# Designing a nanobody against a Lachnospira acetyltransferase

The target is the [ribosomal protein bS18]-alanine N-acetyltransferase from Lachnospira.

Target sequence: MNNIDIDILKEEDLDEVSRIEEETFSTPWSRDSFKDTIDNDNTLYLVAYKDGEVAGYAGLWQSLDEGEITNVAIDSRFRRLGIAYKLMNILEEKGHERGINAFFLEVRESNDKAIKLYEKLGFKHLGKRKNFYEKPREDALIMSKIINNDNN

Starting nanobody, numbered sequentially along the chain: DVQLVESGGGSVQAGGSLRLSCAASGKELIVYTIGWFRQAPGKEREGVAAGRFFSNKTYYADSVKGRFTVSLDNAENTVYLQMNSLKPEDTALYYCAAKDLGGSLNIPPEEYDYWGQGTQVTVSS

A model of the two together, with the target as the first chain:
């Protein structure tokens, strides 16, 4: 039933990732920006494939033991299949394997669907940044997830 | 732009304590990295302390470690620098500054995007 494969972003994915980015965000990253994450030790970018097609991607920038999740997007043809949830789980797992113990992200305050997804993943409301987004101008909700080592 | 306002500076005798405050209008400080910097006459601005409060990370320059403490009162949206056991060498104009959450914590001033106007601390012998 579930044939979703997730792997590290590769050069051959750049055209489709760039298309999804341009269709999803009002201020999209360039193709070169995605290319620059390949072989960059400070980044971790993953691509989801549905039946061999690029269906979405998610990535983070690592600074010491912290990770900023930057781009999370699902191709409109593949939405509502649980792909974003799977991408985020693998991103967090691989991030933790690299020593990340705290994750944070920005999301449009009006993006109820994404906020509910992040809450389901265990992210909590941290605070807001006024007028963070443009086109249209909107506040960002900042969410974070801290990995605790309280249990052995 | 974030508008940062420092307060709490003043004159104190060596061995005394002061608490500096850094407040912001329109911005929640918990979603930034907050640094404290100082500049003595004829010297370059230097980093003193920094905080990334959502993950409980702090940095202190060796010259102040054990004497200074940085903290956030999130309810008041105010970052504090508690300065204990003050020395004449701590005399300087003190600034708070803010940058995005990512990046290094022990940071050169050029990485900070938003700055206050400063508050003077004078420690007499």
């Amino acid at each position: 039933m579930n044939n979703i494969d997730i792997d590290i972003l590769k050069e051959e994915d750049l055209d489709e990732v760039s298309r999804i980015e341009e269709e999803t965000f009002s201020t999209p990253w360039s193709r070169d920006s995605f290319k620059d994450t390949i072989d960059n030790d400070n980044t971790l970018y993953l691509v989801a494939y549905k039946d061999g097609e690029v269906a979405g991607y998610a990535g983070l920038w690592q600074s010491l033991d912290e990770g900023e999740i930057t781009n999370v997007a699902i191709d409109s043809r593949f939405r509502r299949l649980g792909i974003a949830y799977k991408l985020m789980n693998i991103l967090e797992e691989k991030g933790h394997e690299r020593g990340i113990n705290a994750f944070f992200l920005e999301v449009r305050e009006s993006n109820d669907k994404a906020i509910k997804l992040y809450e389901k993943l265990g992210f909590k409301h941290l605070g807001k940044r006024k007028n963070f987004y443009e086109k249209p101008r909107e506040d960002a909700l900042i969410m974070s997830k801290i990995i605790n080592n309280d249990n052995n | 732009d974030v508008q940062l306002v420092e307060s709490g500076g003043g004159s104190v005798q060596a061995g005394g304590s002061l608490r500096l405050s850094c407040a912001a209008s329109g911005k929640e400080l918990i979603v930034y990295t907050i640094g404290w910097f100082r500049q003595a006459p004829g010297k370059e601005r230097e980093g003193v302390a920094a905080g990334r409060f959502f993950s409980n990370k702090t940095y202190y320059a060796d010259s102040v470690k054990g004497r200074f403490t940085v903290s956030l009162d999130n309810a008041e949206n105010t970052v504090y620098l508690q300065m204990n056991s003050l020395k004449p060498e701590d005399t300087a104009l003190y600034y708070c500054a803010a940058k995005d959450l990512g990046g290094s914590l022990n940071i050169p001033p050029e990485e900070y995007d938003y700055w206050g106007q400063g508050t003077q601390v004078t420690v007499s012998s």

All structures here are computed, and each change in binding reflects how a structure prediction model rates that variant's interface, not a measurement.

## 1. D100K

D100K, in the binder's CDR3: predicted binding deteriorates relative to the starting design. The substitution reverses a charge, but neither sequence docks convincingly, so there are no reliable contacts to interpret. The starting design remains the baseline.

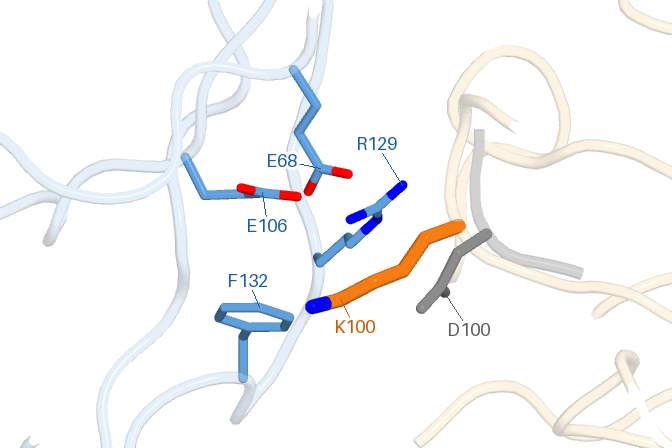
D100K near target E68, E106, R129 and F132, with the old side chain in gray, the new one in orange and target residues in blue. Dashes in these pictures mark polar contacts in a single prediction; the description keeps to bonds found in a majority of the models.

## 2. L101R and G103Y

For L101R and G103Y, both in CDR3, the model expects binding to fall. The pair adds charge and bulk to the loop, yet the binder's placement stays too uncertain to say why it fares worse. Both are dropped.

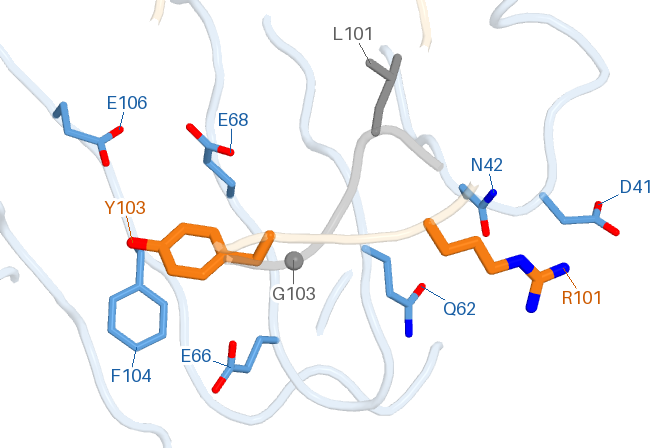
L101R and G103Y near target Q62, E66, E68 and F104, with the old binder laid onto the new pose.

## 3. F54R

If F54R is applied to CDR2, binding is predicted to go down. An aromatic ring gives way to a flexible cation, again without a trustworthy complex to explain the result. F54 stays.

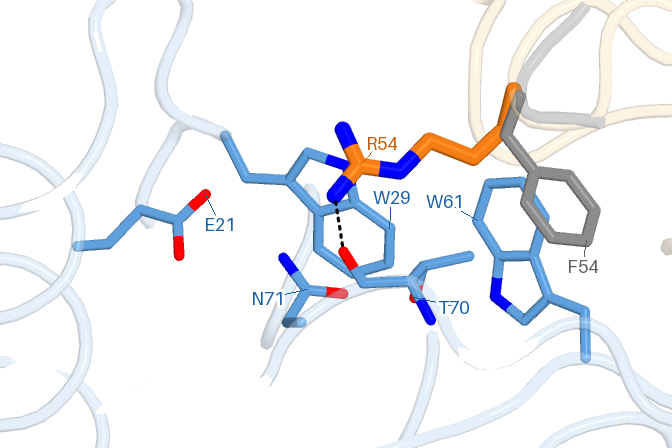
F54R near target E21, W29 and W61, with the old binder laid onto the new pose.

## 4. K99R and L101F

Next come K99R and L101F in CDR3, and predicted binding improves. We now have a credible pose. Binder F101 lies against target S63, E66, G67, E68 and F104, and its backbone hydrogen-bonds to S63. Binder R99 makes no consistent contact.

The ring probably gives the loop a broad surface to rest on the target's strands, although an indirect contribution from R99 cannot be excluded. This design becomes the baseline.

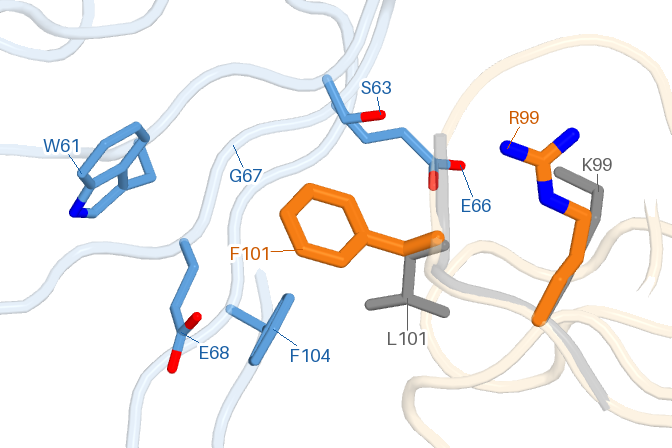
K99R and L101F near target S63, E66, E68 and F104, with the old binder laid onto the new pose.

## 5. K27Q, E28D and S104L

Consider K27Q and E28D in CDR1 with S104L in CDR3, which together improve modelled binding. Where binder K27 only grazed target R129, Q27 packs against R129 and K130 and hydrogen-bonds to the K130 backbone. A neutral amide plausibly suits this basic stretch better than lysine. At binder position 28, packing on target R129 and I142 is exchanged for a hydrogen bond to the K128 backbone. Binder L104 reaches target L64, a hydrophobic contact the serine lacked.

Elsewhere, binder V31 meets target I142, S55 meets E66, and D100 forms a salt bridge with R129. The binder loses its K57 salt bridge to target E66 and the backbone hydrogen bonds from F101 and G102. No single substitution can take the credit, and all three carry forward.

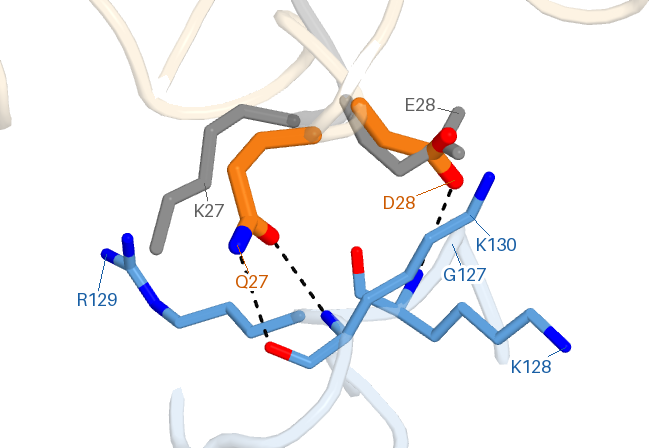
K27Q and E28D beside target G127, K128, R129 and K130, with the old binder laid onto the new pose.

## 6. Q27K and N106S

Q27K in CDR1 with N106S in CDR3: predicted binding deteriorates sharply, and the model can no longer place the binder reliably. Binder Q27 had engaged target R129 and K130, whereas N106 had no stable partner. Returning a positive charge to that basic patch is the likelier cause, though N106 could matter for loop shape. Neither is kept.

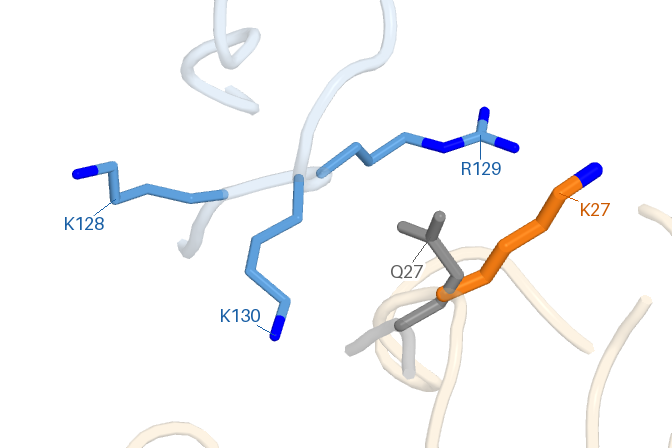
Q27K beside target K128, R129 and K130.

## 7. Q27H and V31I

For Q27H and V31I, both in CDR1, the model expects binding to fall. Binder H27 still touches target R129 but loses K130, including the backbone hydrogen bond. Binder I31 keeps target I142 and trades F104 for R129.

Binder D28 gains contacts with target G127 and K128, and F54 exchanges A102 for L126, but these apparently do not compensate. The lost K130 bond may contribute, as may the larger residue at 31. The baseline stands.

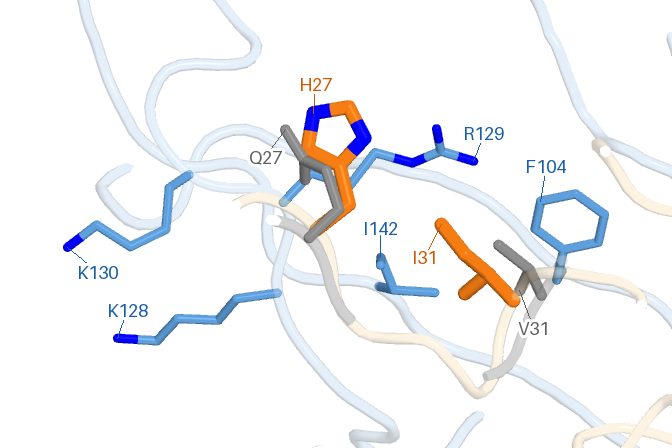
Q27H and V31I among target F104, R129, K130 and I142.

## 8. F54I

If F54I is applied to CDR2, binding is predicted to go down steeply. The phenylalanine packed on target E66, A102 and F104, while the isoleucine sits against F104, L126 and I142. Other binder contacts loosen too: Q27 leaves target R129, F101 leaves S63, and V31 moves from F104 to R129.

Because this substitution comes alone, it shows that hydrophobicity is not sufficient here. Taken with F54R, it suggests that a flat aromatic ring helps seat the binder. F54 is retained.

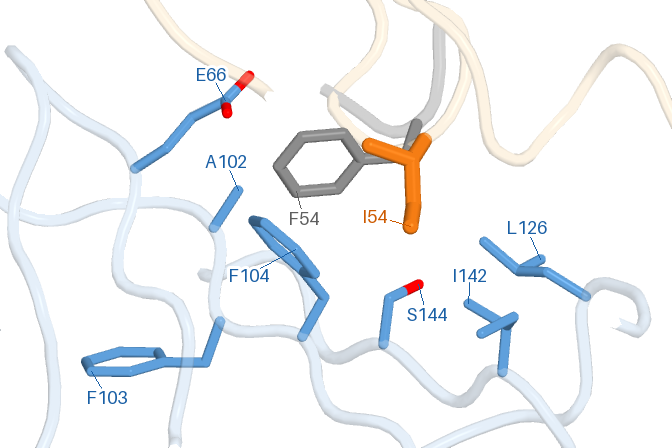
F54I among target A102, F104, L126 and I142.

## 9. T33D and D100K

Now we have T33D in CDR1 with D100K in CDR3, and predicted binding improves. Binder residue 33 has no steady partner before or after. Binder K100 gives up the aspartate's salt bridge to target R129 and merely brushes R129 and F132. Meanwhile, binder D28 gains target G127 and V31 gains L126 and G127, as the Q27–R129, V31–F104 and F54–E66 binder–target contacts disappear.

The contacts at the substituted positions do not explain the gain, which may come from CDR1 settling differently. D100K alone was unfavorable in the starting design, so its partner or the intervening changes evidently matter. The pair enters the baseline.

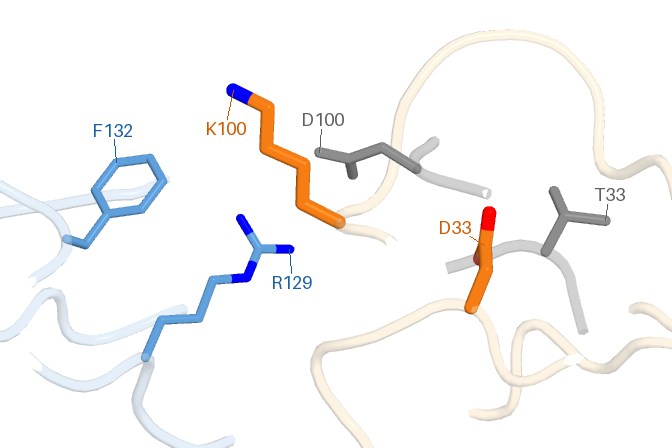
T33D and D100K, shown with target R129 and F132.

## 10. K100D, G103S and E111D

Consider K100D, G103S and E111D, all in CDR3, which worsen modelled binding. Binder D100 recovers its salt bridge to target R129. S103 skims target S63 much as the glycine did, and binder residue 111 remains without a steady contact.

Binder F101, however, loses its packing on target L126. That may outweigh the recovered charge pair, though we cannot tell which substitution causes it. All three are discarded.

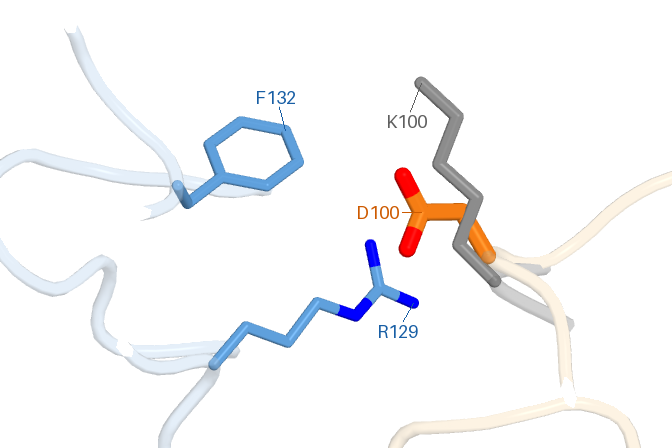
K100D beside target R129 and F132.

## 11. F101T and L104S

F101T with L104S, both in CDR3: predicted binding deteriorates markedly. Binder F101 had packed on target F104 and L126, and the threonine instead hydrogen-bonds to R129. At binder position 104, the leucine's contact with target L64 gives way to a glancing one with S63.

Binder K100 picks up salt bridges to target E68 and E106, but also approaches the like charge of R129. The new polar interactions seem a poor substitute for two hydrophobic anchors, and the baseline is unchanged.

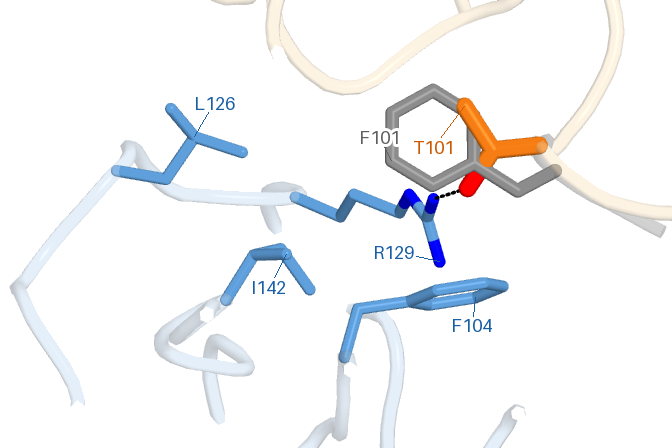
F101T among target F104, L126, R129 and I142.

## 12. V31I and S55L

For V31I in CDR1 and S55L in CDR2, the model expects binding to fall a long way. Binder I31 keeps the valine's contacts with target L126, G127, R129 and I142 and adds K128. Binder L55 replaces the serine's hydrogen bond to target E66 with packing on E66, A102 and I146, and R52 also packs on E66.

The neighbors suffer, however: binder D28 loses target G127, Y32 loses R129, and F54 loses F104. The larger side chains may be crowding them out of position. Neither is adopted.

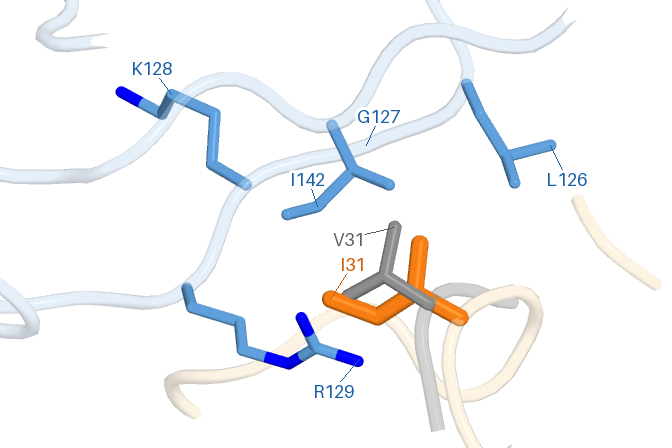
V31I against target L126, G127, K128, R129 and I142.

## 13. R52I and K100A

If R52I in CDR2 and K100A in CDR3 are applied, binding is predicted to go down substantially. Binder I52 still packs on target E66 but cannot form the arginine's salt bridge, leaving a nonpolar group against a carboxylate. Binder A100 retains a faint contact with target R129 and loses F132, while D28 loses G127.

The missing salt bridge is the most obvious explanation, although it is not tested alone. The baseline keeps R52 and K100.

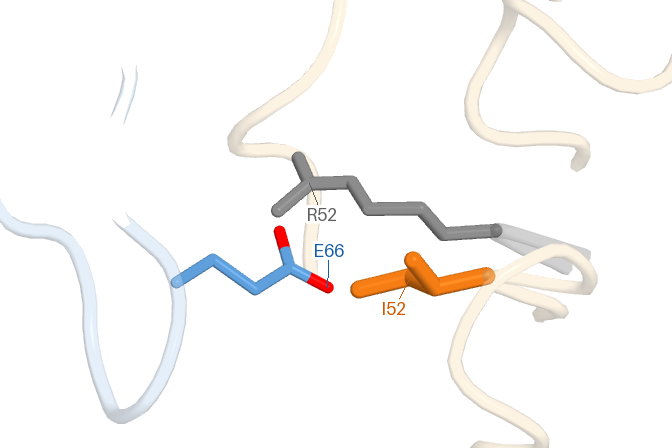
R52I beside target E66.

## 14. R52H and K57H

Next are R52H and K57H in CDR2, and predicted binding worsens greatly. Binder R52 had formed a salt bridge with target E66, and K57 with both D65 and E66. The histidines offer hydrogen bonds instead, H52 to E66 and H57 to D65, and the pose shifts.

Histidine is shorter and mostly neutral at physiological pH, so it probably serves this acidic pair less well. Both substitutions are dropped.

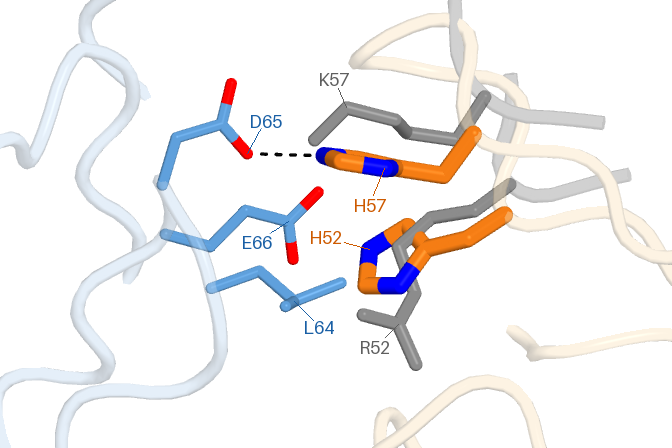
R52H and K57H facing target L64, D65 and E66.

## 15. S55V

Consider S55V in CDR2, which improves modelled binding. The serine's hydrogen bond to target E66 is lost, and the valine rests lightly on E66, A102 and I146. Two hydrogen bonds appear elsewhere, from the binder's D28 backbone to the target's K128 backbone and from the binder's G103 backbone to target S63.

A compact nonpolar residue may fit here while letting the other loops settle. Leucine reached the same target residues in a much poorer design, but it came with V31I, so a size limit is only an inference. S55V is kept.

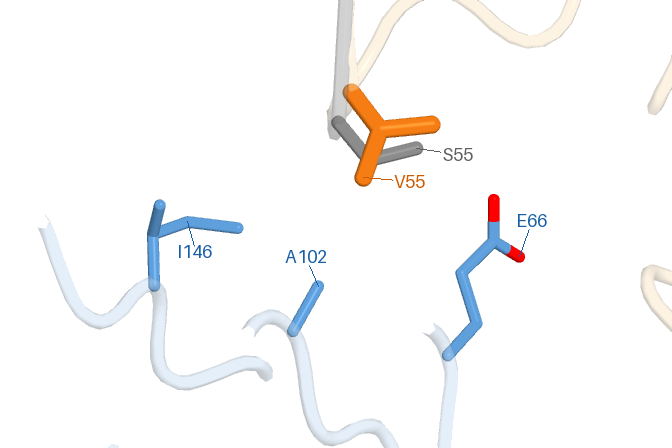
S55V beside target E66, A102 and I146.

## What this target wants from a binder

The best design carries K27Q, E28D, T33D, S55V, K99R, D100K, L101F and S104L. It has a confidently modelled interface and far better predicted binding than the start.

Final nanobody: DVQLVESGGGSVQAGGSLRLSCAASGQDLIVYDIGWFRQAPGKEREGVAAGRFFVNKTYYADSVKGRFTVSLDNAENTVYLQMNSLKPEDTALYYCAARKFGGLLNIPPEEYDYWGQGTQVTVSS

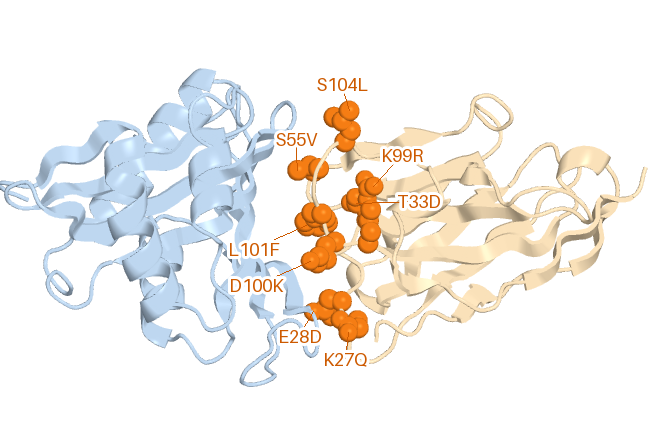
The final complex, with the target in pale blue, the binder in pale orange and side chains that differ from the start as orange spheres.

The predictions favor aromatic rings at binder positions 54 and 101. Both cover target F104 and L126, and F54 extends to S144 and I146. Aliphatic residues surround them: binder I30 on target L126, V31 on L126 and I142, V55 lightly near A102 and I146, and L104 on L64.

At the acidic edge, target D65 and E66, the model prefers long cations, supplied by binder R52 and K57. Along the basic stretch from target K128 to K130, it favors backbone hydrogen bonds from binder Q27, D28 and V31. Binder Y32 and K100 pack on target R129, and the G103 backbone bonds to S63.

The predictions argue against replacing either ring, removing the CDR2 positive charges, putting lysine or histidine at 27, or enlarging V31, although most of these changes were tested only in combination. They also caution against chasing a new salt bridge at the expense of hydrophobic packing.